How does a small protein hold on to a surface that is comfortable in water? Our target, an N-acetyltransferase from Alteromonadales, offers a largely helical site where charged and polar side chains mingle with nonpolar ones, and a binder must make up for the water it displaces.

Here is the target: MSEFEWQLLADRPETIPQVALWYFREWCEESGRYRLEEVQQNVAKSVERTQAPLILLGFQDSELACAGEFKLTEMDMYPDYEHWIGGIYVDPQHRGLGLGRQLVERLMAIAKRAGVKQLYLQTERLDGGLYSPLGFKPIHQVNNKGVDVRVMVANLER

And here is our starting minibinder, 66 residues long: QNFFPTYLSIAFFFLREKAASPGGLSENAQRAFERLYDRLKARRGQMSPSDQRRFDAVEAEWERFQ

Predicted starting complex, target first:
Amino acid sequence: MSEFEWQLLADRPETIPQVALWYFREWCEESGRYRLEEVQQNVAKSVERTQAPLILLGFQDSELACAGEFKLTEMDMYPDYEHWIGGIYVDPQHRGLGLGRQLVERLMAIAKRAGVKQLYLQTERLDGGLYSPLGFKPIHQVNNKGVDVRVMVANLER
Amino acid sequence: QNFFPTYLSIAFFFLREKAASPGGLSENAQRAFERLYDRLKARRGQMSPSDQRRFDAVEAEWERFQ
């Protein structure tokens, strides 16, 4: 019988190297923007359980399948925006099952429970990707370090 | 894949953060370190001699804070 469960990085620190490798290969290696060790240290800082910074993990049959970040900062050009979703990654072997959507939904619930009113993200999907149906609205289109991104916000107030 | 060098680097990162802050690590950061440390200690026998020496340095430094 297949089993899936959600866990926090703070409870599973042995996952730090794999999560960091995913993030490094996905967003940092080609650009040269960060070294792997820097990514490892940033991931290791996500130690919170009910507020930013934290990383939510999904496990399928005890195998790490996905990760998503709830962060305090994301983009240098928007220092006044606090609380971001970042690092949404699903292992290729577990794609097509809606895990990316579930990560975002759960991170939004965590952020709302923590009292966050405005939750931000940036995406290379200029049409908003999976985020628009979840309540994220576009607010900027900018070039961030050579990449065009859409900045979006979700209002988490009731 | 052998992640011991990476785990040891992360463990030292936590210890440096603890030493650098007057209040030490937050409670959550300390729990995260302790979980990592316990796993490393349990697997010390699987490390290379070089990684074992690094782990012993981690252990010695951690013991100074207790």

All the structures and outcomes we will consider are computed, and none has been measured. Mutations always refer to the binder, and each variant is built from, and compared with, the running best. At first that is the starting design, which the model cannot place reliably on the target.

## Phe13Asn + Phe14Val

Given Phe13Asn + Phe14Val, the model would expect diminished binding. Helix 1 gives up neighbouring aromatic rings, but neither design has a dependable pose, so contacts cannot explain the decline.

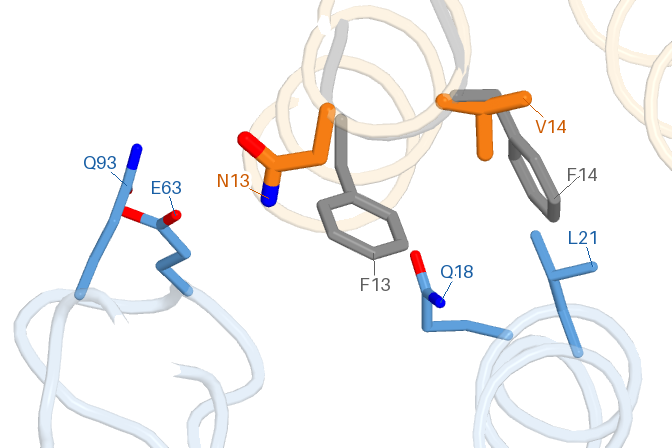
Phe13Asn + Phe14Val, with the old binder laid onto the new pose, shows old side chains in gray, new ones in orange, and target Gln18, Leu21, Glu63 and Gln93 in blue. Here and below, any dashes link polar atoms that lie close in one sampled model; the discussion ignores those that don't recur across predictions.

## Thr6Val + Phe13Leu

When Thr6Val + Phe13Leu is applied, predicted binding weakens. Helix 1 loses a hydroxyl and a ring. With the placement still uncertain, we cannot say which matters.

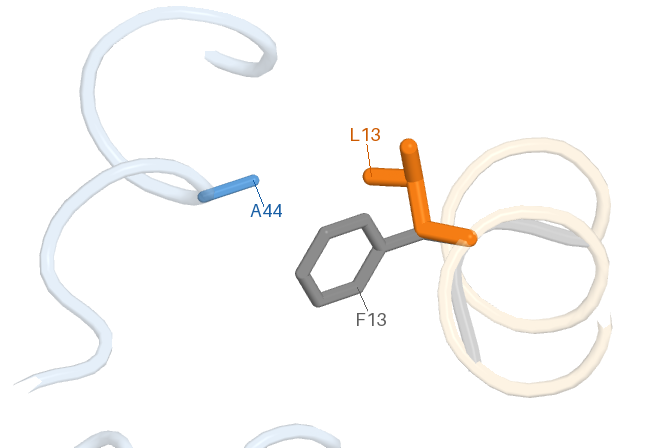
Phe13Leu appears near target Ala44, with the old binder laid onto the new pose.

## Ile10Lys + Phe13Asp

The binder is altered by Ile10Lys + Phe13Asp, and its modelled grip loosens. Charges replace hydrophobic side chains on helix 1 and may be costly to bury, though we have no trustworthy pose to check.

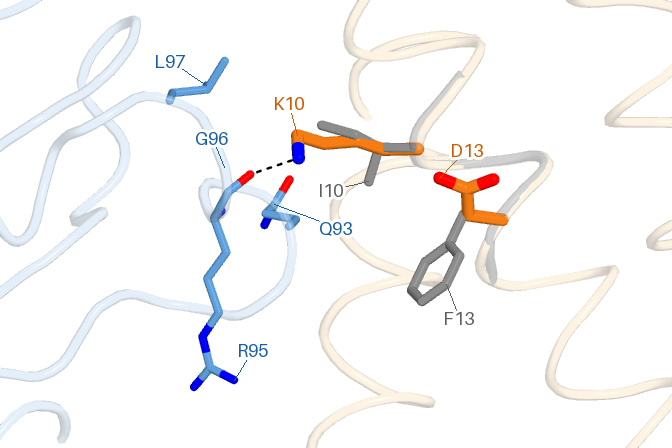
Ile10Lys + Phe13Asp appears near target Gln93, Arg95 and Leu97, with the old binder laid onto the new pose.

## Arg39Tyr

If we introduce Arg39Tyr, we see far tighter predicted binding. The binder now takes a well-defined pose, with Tyr39 on helix 2 lying against target Glu14. Plausibly, a ring covers the glutamate's carbon stem better than a flexible arginine does. This becomes the running best.

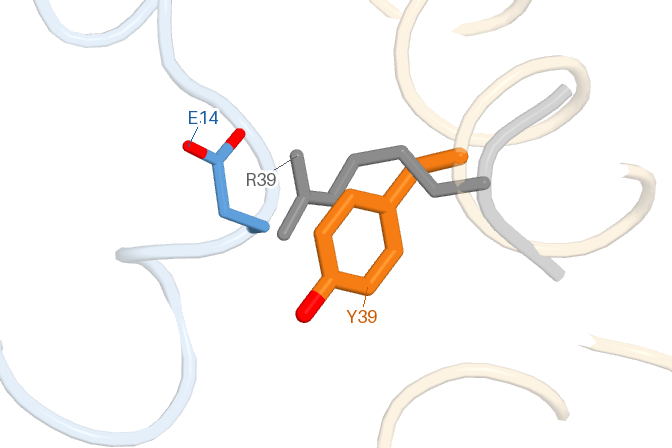
Arg39Tyr is shown beside target Glu14.

## Phe65Leu

For the Phe65Leu variant, the computed verdict is a roughly equivalent binder. Neither side chain at this helix 3 position keeps contact with the target, which probably explains the indifference. We keep Phe65.

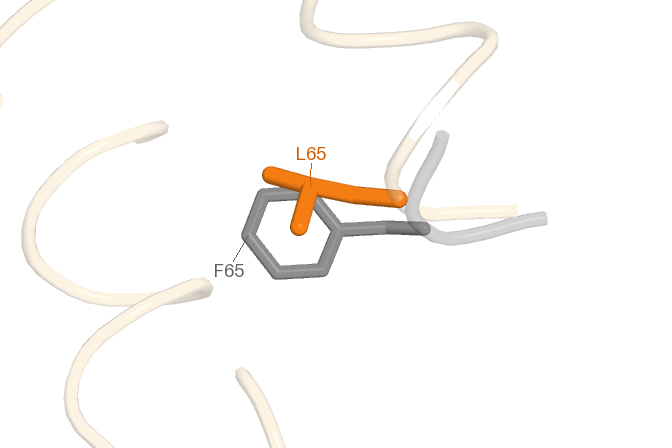
Phe65Leu is shown with no target residue close enough to draw.

## Ile10Phe + Ala29Trp

With Ile10Phe + Ala29Trp, the binder is predicted to grip far worse. Ile10 had nestled against target Ile16 and Pro17, while Ala29 on helix 2 grazed target Val47. Both positions grow and the pose becomes uncertain, suggesting crowding at one or both.

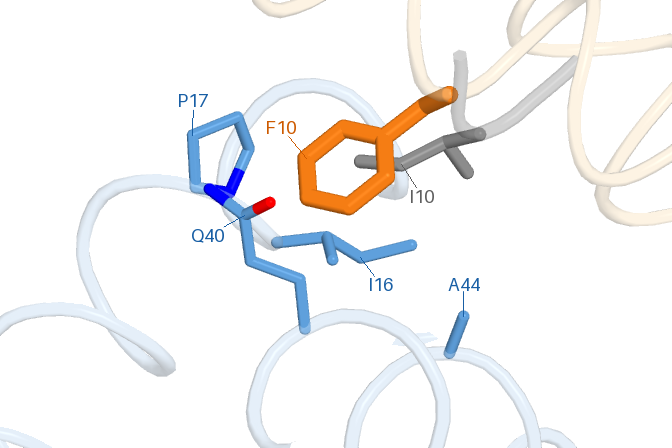
Ile10Phe is shown among target Ile16, Pro17, Gln40 and Ala44.

## Arg35Phe + Tyr39Ala

Given Arg35Phe + Tyr39Ala, the model would expect greatly diminished binding. On helix 2, Arg35 had rested on target Asp11 and Pro13, forming a salt bridge with the aspartate. Phenylalanine meets target Pro13 and Glu14 but cannot pair charges, and Ala39 no longer reaches that glutamate. Either loss could contribute.

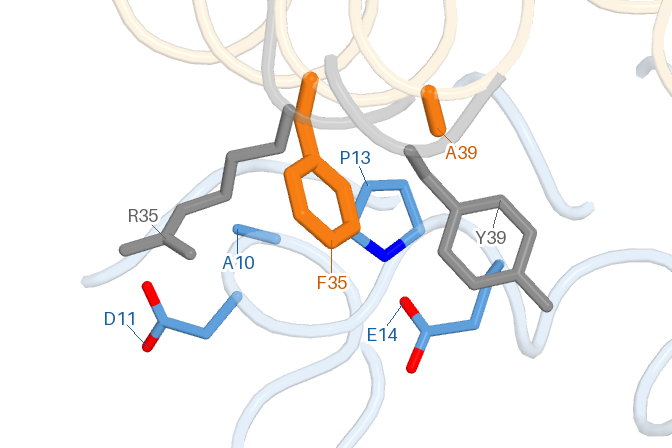
Arg35Phe + Tyr39Ala is shown with target Asp11, Pro13 and Glu14.

## Phe3Val + Phe13Leu

When Phe3Val + Phe13Leu is applied, binding is expected to weaken sharply. On helix 1, position 3 lets go of target Pro17. Phe13 had spanned target Gln41, Ala44 and Lys45, whereas leucine reaches only the glutamine. The pose shifts and binder Ile10 and Phe14 lose contacts too, so the rings may help seat the whole helix.

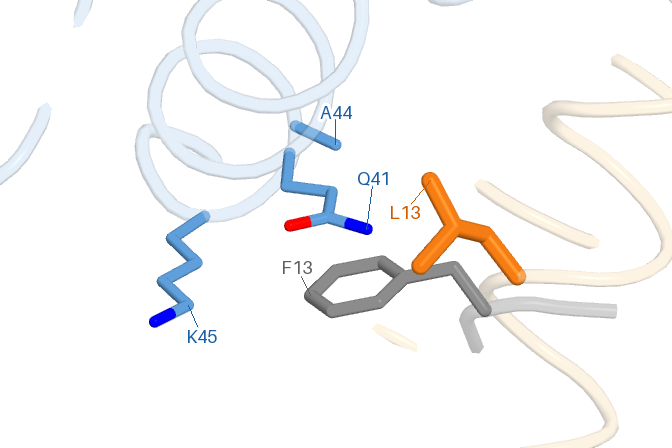
Phe13Leu is shown beside target Gln41, Ala44 and Lys45.

## Phe3Asp + Ser26Glu

The binder is altered by Phe3Asp + Ser26Glu, and its predicted grip loosens. Aspartate loses the ring's contact with target Pro17, and loop position 26 stops brushing target Glu48. Lost nonpolar packing and repulsion between acids are both reasonable suspects.

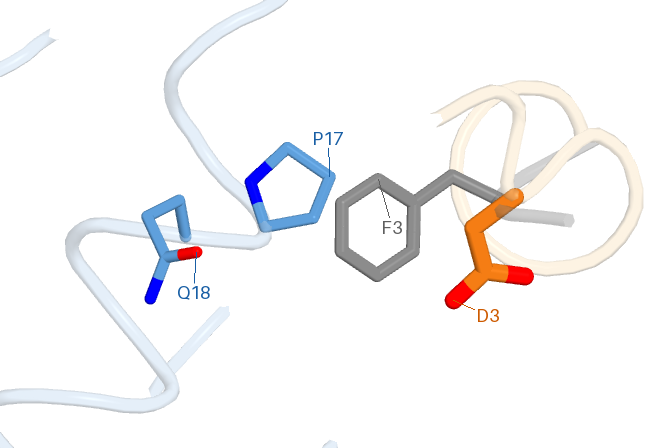
Phe3Asp is shown near target Pro17 and Gln18.

## Asn28Asp + Leu40Met

If we introduce Asn28Asp + Leu40Met, both on helix 2, we see tighter modelled binding. Asn28 had hydrogen-bonded to target Glu48 and leaned on target Arg49. Aspartate touches both and accepts a hydrogen bond from the arginine's backbone, despite the like charge nearby. Binder Ser26 also gains a hydrogen bond to target Glu48, and binder Phe14 reaches target Val47. Position 40 makes no lasting contact before or after, yet we cannot separate the mutations' effects. Both enter the running best.

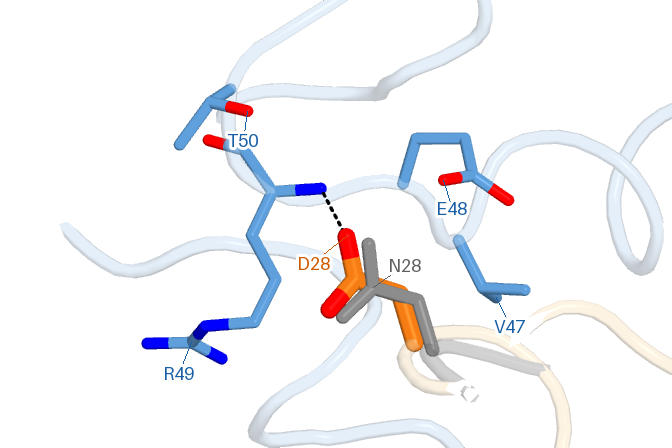
Asn28Asp is shown beside target Val47, Glu48 and Arg49.

## Gln1Leu + Phe14Glu

For Gln1Leu + Phe14Glu, the computed verdict is a severely impaired binder, with no reliable placement. Gln1, at the chain's tip, had only skimmed target Leu21, while Phe14 covered target Ala44 and Val47. A charge facing that nonpolar patch is the likelier cause, though it is not tested alone.

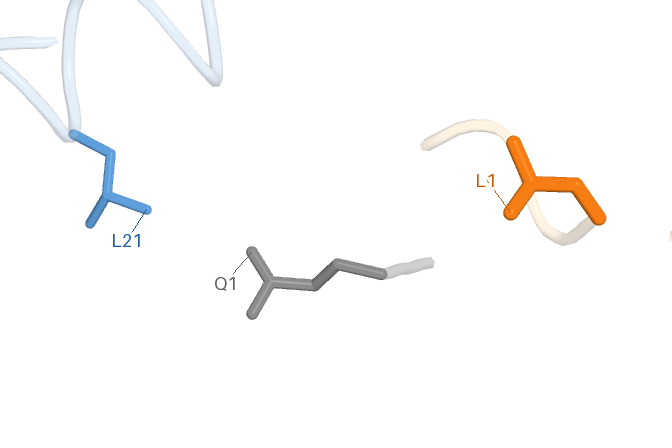
Gln1Leu appears near target Leu21, with the variant laid onto the earlier pose.

## Asp28Asn + Tyr39Phe

With Asp28Asn + Tyr39Phe, the binder is predicted to grip about the same. Asn28 trades the backbone hydrogen bond for one to target Glu48, and the contacts recently gained by binder Phe14 and Ser26 lapse. Phe39 still lies against target Glu14, suggesting that the ring matters more than the hydroxyl. The running best stands.

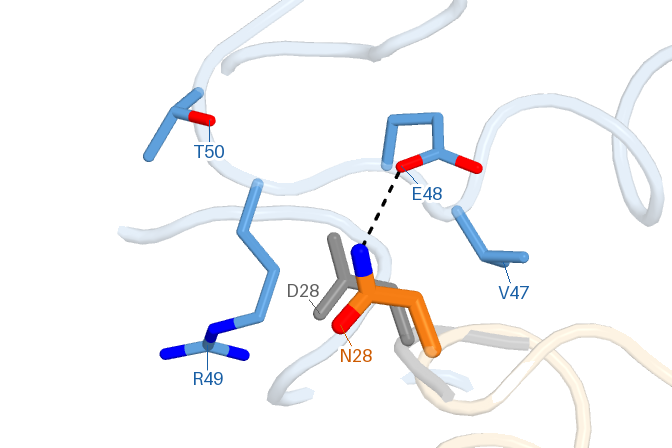
Asp28Asn is shown with target Val47, Glu48 and Arg49.

## Asp28Glu

Given Asp28Glu, the model would expect diminished binding. The longer acid stays against target Glu48 and Arg49 but loses the backbone hydrogen bond, and the added contacts of binder Phe14 and Ser26 go too. It seems to keep the repulsion without the compensation.

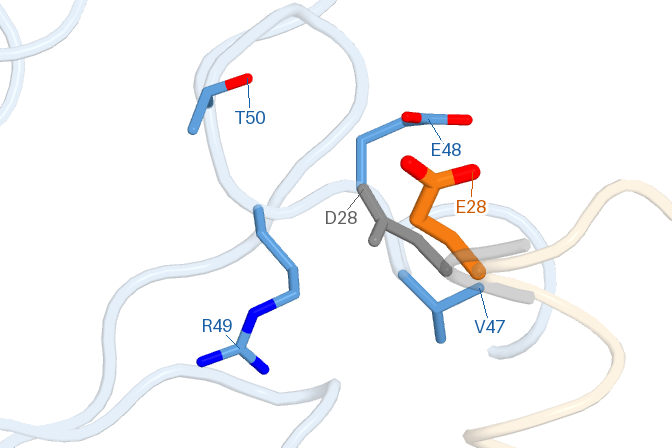
Asp28Glu is shown near target Val47, Glu48 and Arg49.

## Tyr7Met + Asp28Asn

When Tyr7Met + Asp28Asn is applied, predicted binding strengthens. On helix 1, Tyr7 had touched target Glu14 and Pro17 and hydrogen-bonded to the glutamate's backbone. Methionine keeps only the packing against that glutamate, which binder Leu36 now joins. Asn28 again bonds to target Glu48, while binder Phe14 and Ser26 lose their added contacts. Perhaps flexible methionine lets the helices settle better, but neither mutation is isolated. We carry both forward.

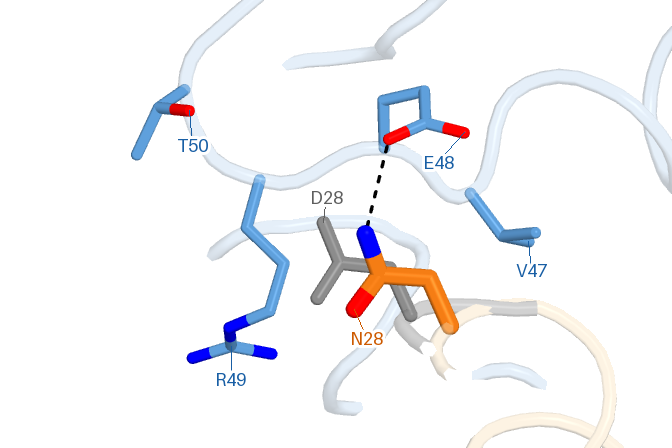
Asp28Asn is shown beside target Val47, Glu48, Arg49 and Thr50.

## Phe3Tyr

The binder is altered by Phe3Tyr, and its modelled grip stays much as it was. Phenylalanine lies across target Pro17, Gln18 and Leu21. Tyrosine gives up the leucine and hydrogen-bonds to the glutamine, apparently an even trade. We keep Phe3.

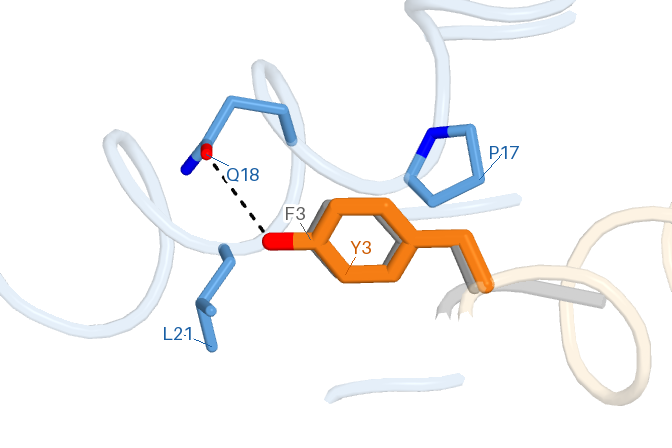
Phe3Tyr is shown with target Pro17, Gln18 and Leu21.

## Ile10Tyr + Ser26Ala

If we introduce Ile10Tyr + Ser26Ala, we see far looser predicted binding. Ile10 had fitted against target Ile16 and Pro17, and Ser26 had lightly touched target Glu48. Now the model cannot settle on a pose, and this pair alone cannot tell us why.

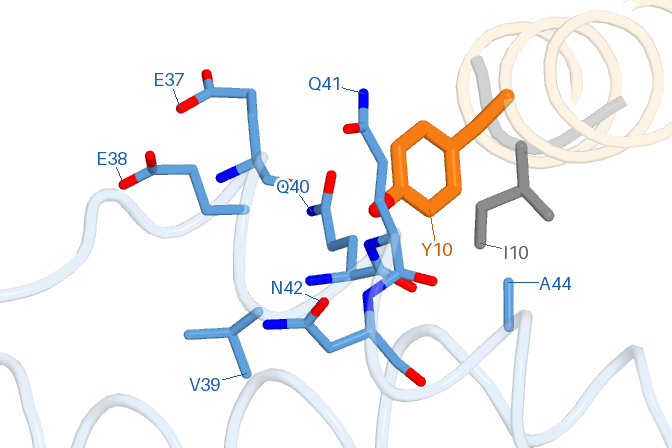
Ile10Tyr appears near target Gln40, Gln41 and Ala44, with the variant laid onto the earlier pose.

## Arg35Tyr

For Arg35Tyr, the computed verdict is an impaired binder. Tyrosine spreads over target Arg12, Pro13 and Glu14, but the salt bridge to target Asp11 disappears. Aromatic packing seems a poor substitute for that charge pair.

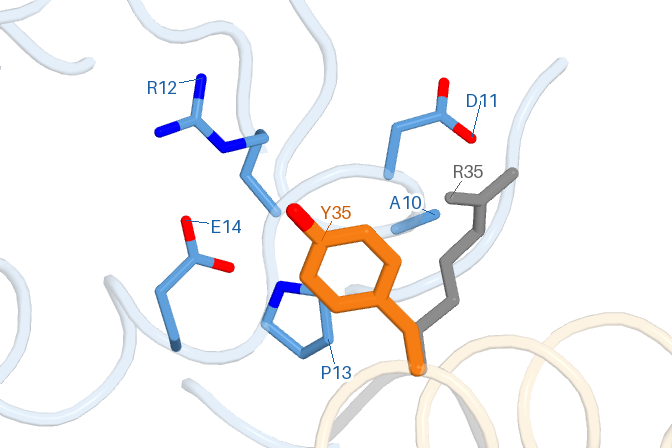
Arg35Tyr is shown beside target Asp11, Arg12, Pro13 and Glu14.

## Ile10Tyr

With Ile10Tyr alone, the binder is predicted to grip far worse. The side chain leaves target Ile16 and Pro17 for target Ala44, while binder Phe13 loses both that alanine and target Lys45. The ring appears too large for isoleucine's niche and seems to displace its neighbour.

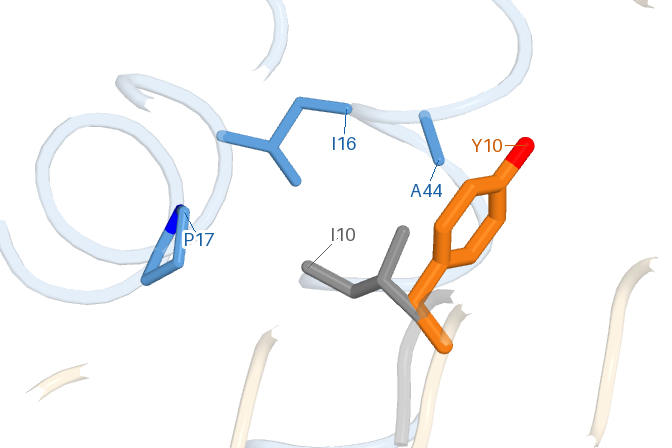
Ile10Tyr is shown among target Ile16, Pro17 and Ala44.

## Arg16Leu + Ala32Leu

Given Arg16Leu + Ala32Leu, the model would expect greatly diminished binding. Arg16 on helix 1 had just reached target Gln41, and Ala32 on helix 2 sat against target Val47. No dependable pose remains. Leucine may overfill the alanine's space, although losing the arginine could also matter.

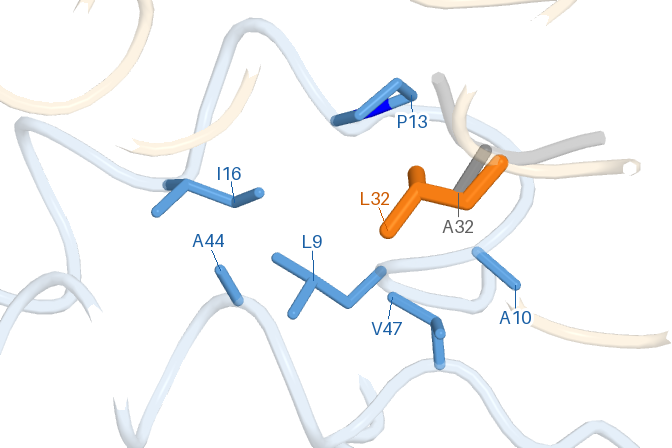
Ala32Leu appears near target Pro13, Ile16 and Val47, with the variant laid onto the earlier pose.

## What this target wants

The best design overall differs from the start by Tyr7Met + Arg39Tyr + Leu40Met and is predicted to bind far better, through a confidently modelled interface.

Here is its sequence: QNFFPTMLSIAFFFLREKAASPGGLSENAQRAFERLYDYMKARRGQMSPSDQRRFDAVEAEWERFQ

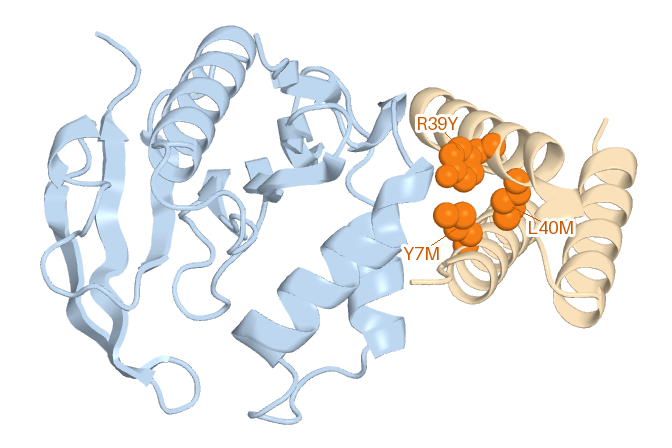
The final complex shows the target in pale blue and the binder in pale orange, with side chains that differ from the start as orange spheres.

The predictions favor an interface carried by the binder's first two helices. Helix 1 supplies a mostly nonpolar face: a ring at position 3 over target Pro17, a compact Ile10 against target Ile16 and Pro17, and Phe13 and Phe14 around target Ala44. Met7 meets target Glu14, though its support, like that for Phe13 and Phe14, comes from paired mutations.

On helix 2, they favor an aromatic residue at position 39 against target Glu14, an arginine at 35 to pair with target Asp11, and probably a small residue at 32 beside target Val47. Position 28 suits a short hydrogen-bonding side chain, asparagine or aspartate, facing target Glu48 and Arg49.

They argue against a bulky ring at binder position 10, a longer acid at 28, and trading away the salt bridge at 35. More tentatively, they also warn against shrinking the aromatic side chains at 3, 13 and 14, or putting charges on that nonpolar face.